User: The target is a tRNA-binding domain-containing protein: MAILVKYDIEFNNIFELIYNTSVISDDYEIINLEKSKLIVHYDKNTMNVASVVIEQNSINHLKQWSIASDNFKSKIEENINKNTEKQYIFTDKATINVGKIIERSPHPKSEKLFVLKVDFGNEVKQIITNTTYTSKGKYLAWYNAGSLSPDGNEIKLGEVMGVSSEGMLCSADSLGLTDFKEEFENDVLASIENNQKDMKLGENITNFWPELVGL

The starting minibinder is: FKEEFEEVEEEIDFGMTSSSIDIRRAANRLKSRFMSFIIILENSDDDDEKEKFLKFLKKQLEKIKREYRKEKQ

Backbone model:
């Protein structure tokens, strides 16, 4: 998964494919294709890609924030890899994934904060929240550390009052899915049978809300 | 437009010297966008598009400058 950004709705031919907001890029490469221009922003010491800026003639109405399909993302990476000698690392950190709260405890330094353990299937992450509805057993959506919310908030791996946090709770309102507030607060897997829900842990939110896909 | 883009670049570059990792990261992202827009606009005659990019960059830069000033106080 990677996130598609337009800087203003009026910029119809320029957008950015964001891989990891935690990468500090210090170099770029220009790749000129027949119908488009790609500008790869990367850290030259690690070869980690922060983002790719794409100029091409717009053929679709693209939102200011959306999620790139796996097909679109793979096509961009293929076009880059075929036209460079550099070996870029496309690390998918700009993601929103389904996770189950398996533990909720008070924060040691604040009565208004809670420490969550969230199960994504192949790993468990610690996430700090100030929300009260985040009860043990719920299947919710989570921004990964390195992700970007639609309001431009970059989600960081860091500490909240001395306790580490690896993500942020995702709300329906922040995604423009206002009619789905109840699902995003209670169960993002409401359409899935209960005995199947654990097999969906770690999946991209677009598997359940495909309207979030821009290209 | 050259002088306005140079002024914006200087302010972004100043943000990248901040002692705050968060400010450096935000300035770096803005630098990446700035460089991309210069590359794309290099052959453009569309002054309206250039002005829209400048306005966008200045708005984002003002957010960074406010955070930088808070840290100095």

Model: All structures and outcomes here are computed predictions, untested by experiment.

User: The first round puts asparagine in place of the binder's Ser32, on helix 2. How does it fare against the starting design?

Model: It is predicted to fare better and becomes the running best. Asparagine keeps serine's contacts, including hydrogen bonds to target Ser25 and, through the binder's backbone, His41. It adds another to His41, suggesting that the longer amide bridges the two well.

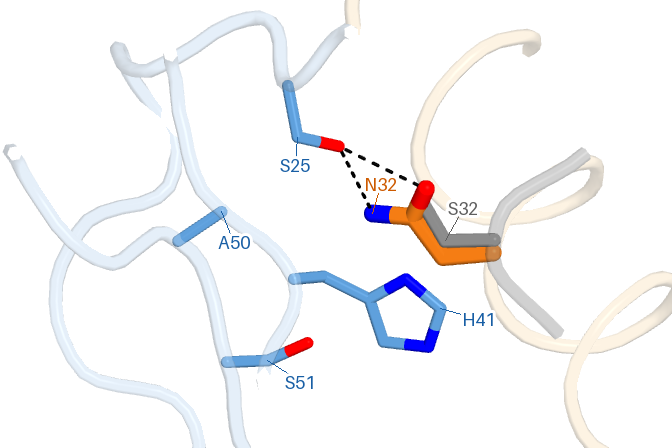
Asparagine (orange) replaces binder Ser32 (gray), with target Ser25, His41, Ala50 and Ser51 in blue. The close-ups each come from a single predicted structure, whose polar contacts are dashed; the description keeps to bonds found in a majority of the models.

User: Does threonine in place of Arg25, on helix 2, raise or reduce the binder's affinity?

Model: Predicted affinity decreases. Arginine lies against target Ser22 and Ile24 and hydrogen-bonds to Ser22's backbone, whereas short threonine reaches only Ile24. A salt bridge gained between binder Arg29 and target Glu154 apparently cannot compensate.

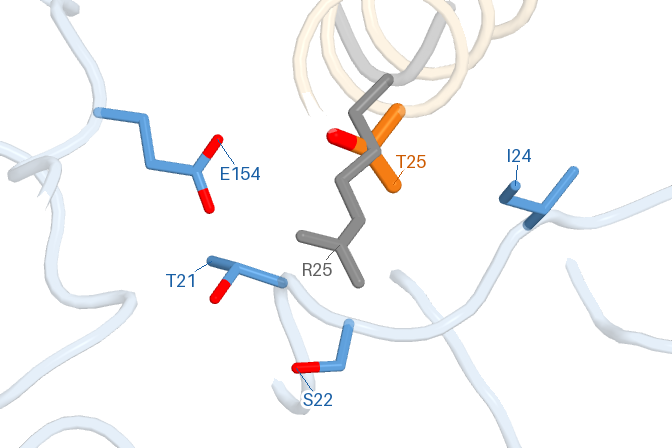
Threonine replaces binder Arg25, shown with target Ser22, Ile24 and Glu154.

User: Does glutamine in place of Ser36, on helix 2, promote or disrupt association?

Model: Modelled association is severely disrupted. Serine hydrogen-bonds to target His41 and touches Val53. Glutamine may be too long for that space, but the variant cannot be placed reliably, so its contacts are unknown.

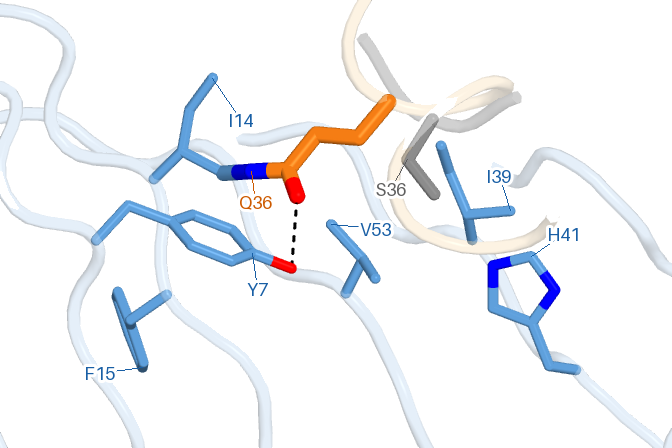
Glutamine replaces binder Ser36, shown with target His41 and Val53.

User: Does leucine in place of Lys52, on helix 3, tighten or loosen the complex?

Model: Neither; the modelled complex is about as tight, so lysine stays. Leucine keeps the contact with target Phe11 but gives up the salt bridge to Glu10, which therefore seems dispensable. Elsewhere, binder Leu41 meets target Ile14, and binder Asn32 loses a hydrogen bond to target His41.

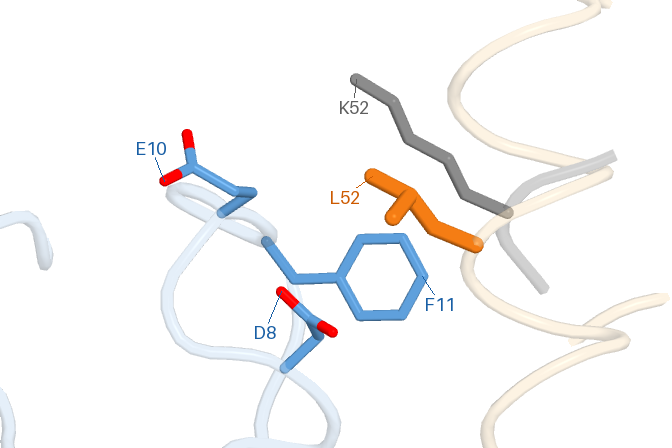
Leucine replaces binder Lys52, shown with target Glu10 and Phe11.

User: With leucine in place of Phe53, on helix 3, is affinity enhanced or diminished?

Model: It is predicted to diminish. Phenylalanine touches target Tyr7 and Phe11, while leucine retains only Phe11. A broad ring probably covers this aromatic patch better.

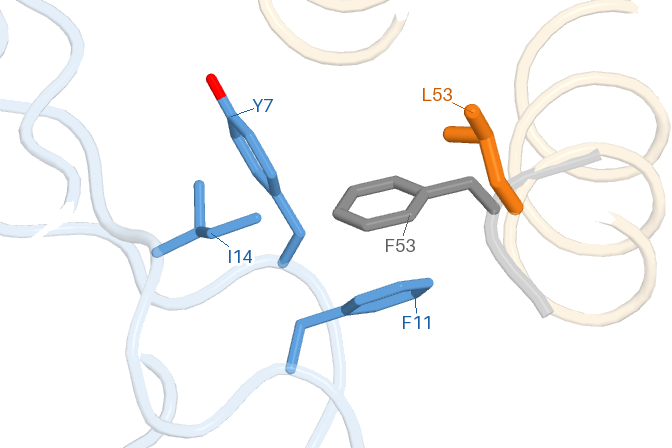
Leucine replaces binder Phe53, shown with target Tyr7, Phe11 and Ile14.

User: How does valine in place of Met35, on helix 2, fare against the running best?

Model: About equally in the predictions, so methionine stays. Both rest against target Tyr28, and valine also touches His41. A smaller hydrophobic side chain seems sufficient here.

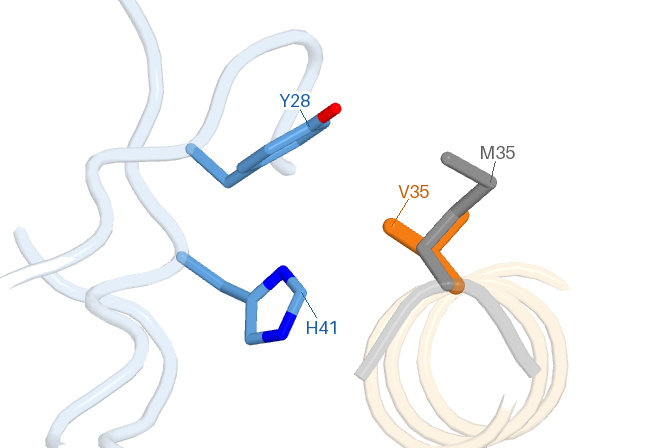
Valine replaces binder Met35, shown with target Tyr28 and His41.

User: Does asparagine in place of the binder's Phe53 reduce or raise affinity?

Model: Computed affinity decreases. The ring's contacts with target Tyr7 and Phe11 vanish, and asparagine finds no lasting partner, probably being too short and polar. Binder Lys31 gains a hydrogen bond to the backbone of target Ser25, without rescuing the variant.

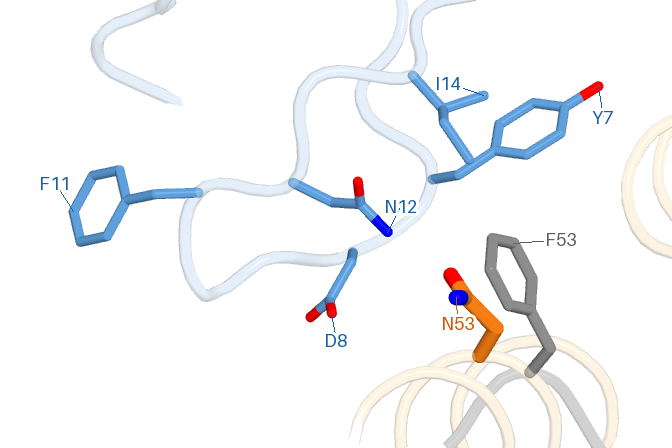
Asparagine replaces binder Phe53, shown with target Tyr7, Phe11 and Ile14.

User: What does tryptophan in place of the binder's Ile39, on helix 2, do to association?

Model: Predicted association weakens. Isoleucine nestles against target Tyr28, Ile30 and Ile39. Tryptophan keeps the first two contacts and adds hydrogen bonds to Tyr28 and, through its own backbone, target Lys37. Compact hydrophobic packing may matter more than those extra bonds.

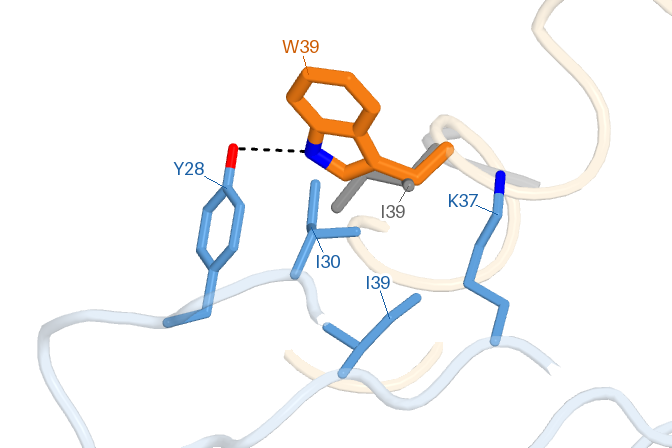
Tryptophan replaces binder Ile39, shown with target Tyr28, Ile30, Lys37 and Ile39.

User: Does tyrosine in place of the binder's Phe53 tighten or loosen the complex?

Model: It tightens the modelled complex, and Tyr53 joins Asn32 in the running best. The ring keeps target Phe11 and trades Tyr7 for Ile14, perhaps a snugger fit. Binder Lys52 swaps its salt bridge with target Glu10 for a hydrogen bond to that residue's backbone. Binder Asn32 loses its extra bond to target His41, so that bond seems inessential.

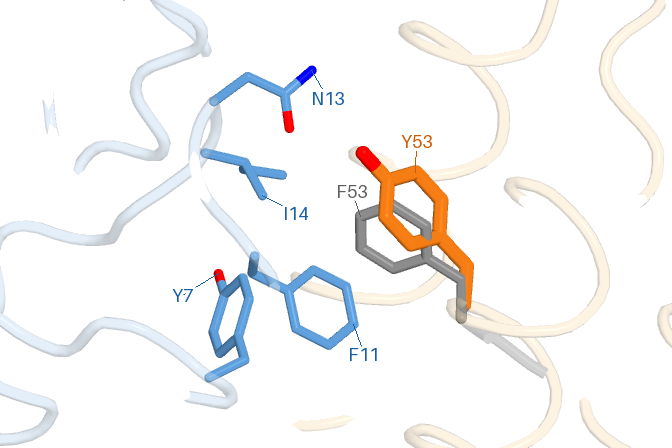
Tyrosine replaces binder Phe53, shown with target Tyr7, Phe11 and Ile14.

User: With arginine in place of Lys59, on helix 3, is affinity enhanced or diminished?

Model: Predicted affinity is comparable, so lysine stays. Lysine has no persistent target contact, while arginine forms a salt bridge with target Asp8, and binder Lys52 settles against target Glu10. Competition from water may leave the new charge pair worth little.

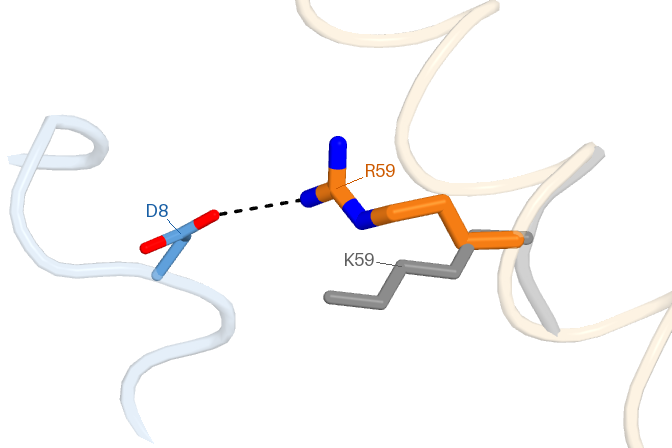
Arginine replaces binder Lys59, shown with target Asp8.

User: This round puts arginine in place of the binder's Asn32. How does it fare?

Model: It is predicted to fare worse. Arginine still touches target His41 and gains a salt bridge to Glu16, contact with Ala50 and a hydrogen bond to Ser51. However, it loses asparagine's hydrogen bonds to target Ser25 and His41, which may be worth more.

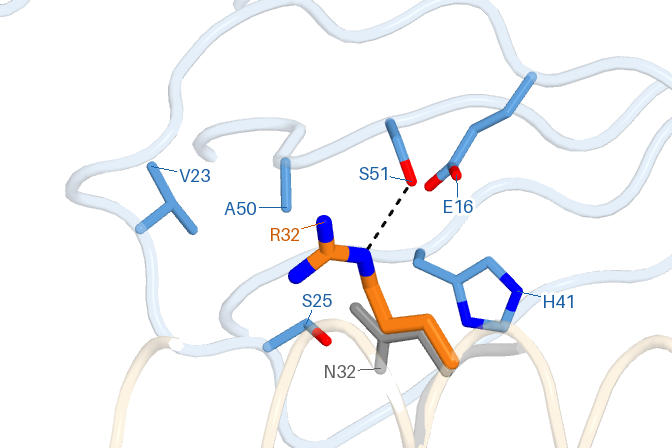
Arginine replaces binder Asn32, shown with target Glu16, Ser25, His41 and Ser51.

User: Does phenylalanine in place of Asn28, on helix 2, raise or reduce affinity?

Model: Predicted affinity falls sharply. Asparagine touches target Ile24 and hydrogen-bonds to both the backbone and side chain of Ser25. Phenylalanine lies against target Ile24 and Asp26, but its ring cannot supply those bonds, which likely explains the drop.

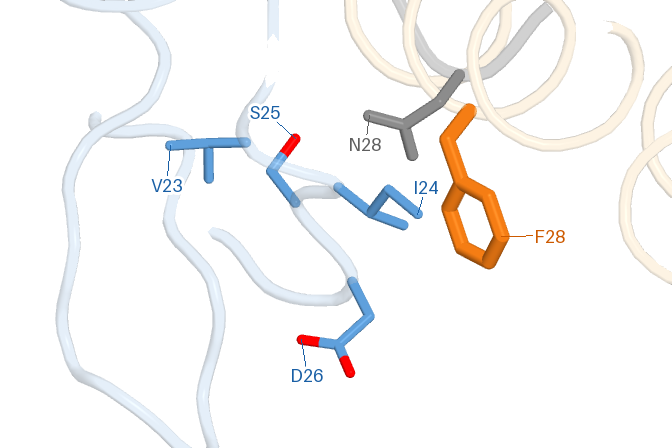
Phenylalanine replaces binder Asn28, shown with target Ile24, Ser25 and Asp26.

User: Does tyrosine in place of the binder's Asn32 disrupt or promote association?

Model: Modelled association weakens. Tyrosine keeps the contacts with target His41, spreads from Ser25 to Tyr28, and hydrogen-bonds to the backbones of Asp26 and Asp27. Yet binder positions 28 and 32 each lose a hydrogen bond to target Ser25, and Lys52 loses its bond to target Glu10. The bulky ring may unsettle the polar network.

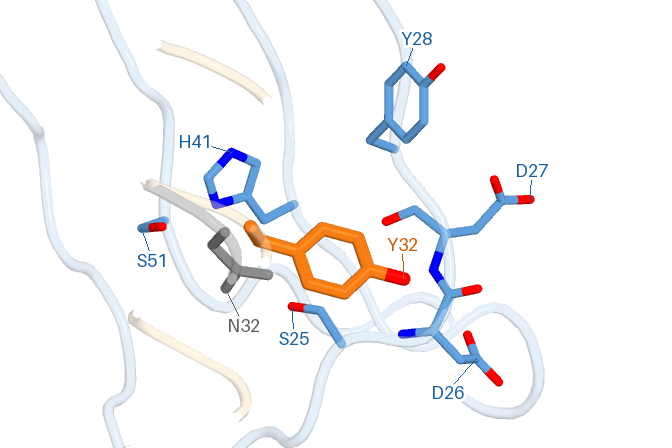
Tyrosine replaces binder Asn32, shown with target Ser25, Asp26, Asp27, Tyr28 and His41.

User: Does histidine in place of Phe37, on helix 2, tighten or loosen the complex?

Model: It greatly loosens the modelled complex. Phenylalanine contacts target Tyr7 and Ile14, while histidine keeps only Ile14. Binder Phe56 also shifts from target Tyr7 to Asp8, so the smaller, more polar ring seems to undo the aromatic cluster.

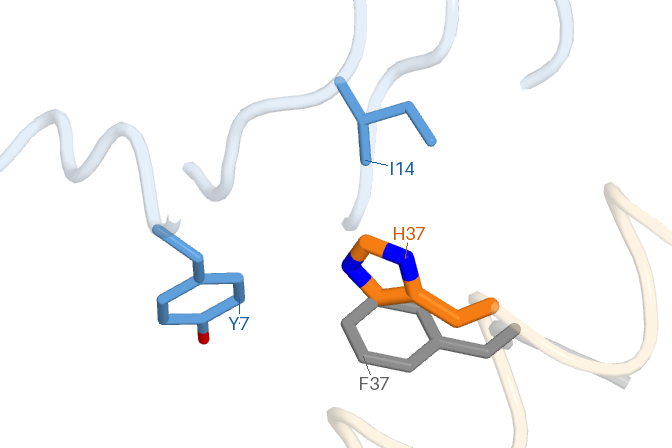
Histidine replaces binder Phe37, shown with target Tyr7 and Ile14.

User: With proline in place of the binder's Met35, is affinity enhanced or diminished?

Model: Predicted affinity is greatly diminished. Methionine rests on target Tyr28, but the proline variant has no dependable bound arrangement to compare. Since valine is tolerated, the likely cause is proline's tendency to break helices.

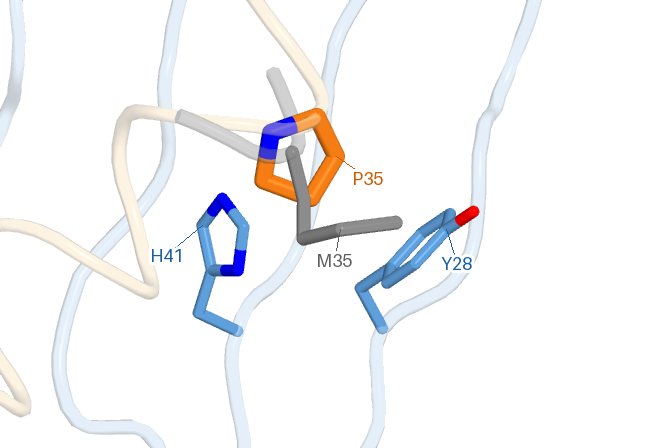
Proline replaces binder Met35, shown with target Tyr28 and His41.

User: How does aspartate in place of the binder's Asn32 fare?

Model: It fares worse in the predictions. Aspartate keeps the same contacts with target Ser25 and His41, while binder Asn28 and Lys31 gain hydrogen bonds to the target's backbone. The contacts do not explain the result, though partly burying a negative charge could be costly.

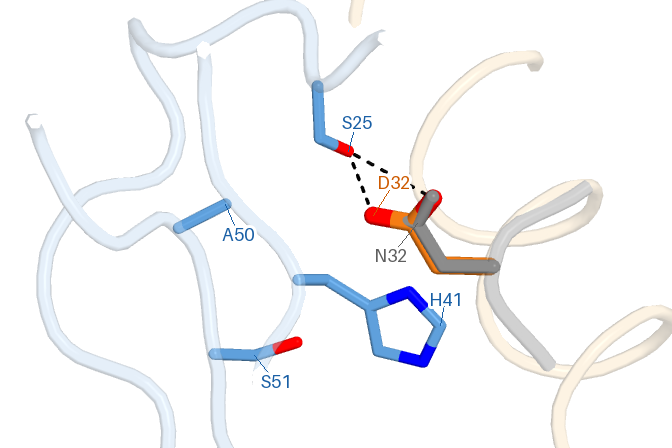
Aspartate replaces binder Asn32, shown with target Ser25 and His41.

User: Which design is best overall?

Model: The predicted best has asparagine in place of Ser32 and tyrosine in place of Phe53: FKEEFEEVEEEIDFGMTSSSIDIRRAANRLKNRFMSFIIILENSDDDDEKEKYLKFLKKQLEKIKREYRKEKQ

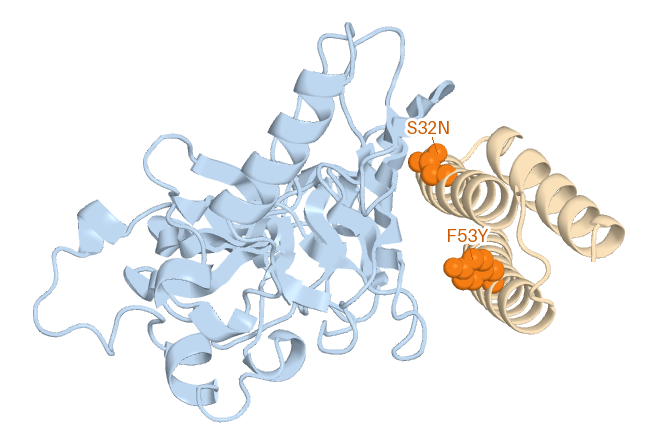
The final complex shows the target in pale blue and the binder in pale orange, with Asn32 and Tyr53 as orange spheres.

User: What does this target want from a binder?

Model: The predictions favor an unbroken helix 2 with compact, neutral hydrogen-bonding groups facing target Ser25 and His41: binder Asn28, Asn32 and Ser36. They favor aromatic Phe37 and Tyr53 on the patch formed by target Tyr7, Phe11 and Ile14, moderately sized hydrophobic residues at binder positions 35 and 39 against target Tyr28, and arginine's reach at position 25. Binder Asp22, Arg33, Ile40 and Phe56 also make contacts, but no round tests them.

The salt bridges tested from binder positions 52 and 59 appear to add little. The substitutions to avoid are those bringing bulk to 28, 32, 36 or 39, charge to 32, a small polar ring to 37, a nonaromatic side chain to 53, or proline to 35.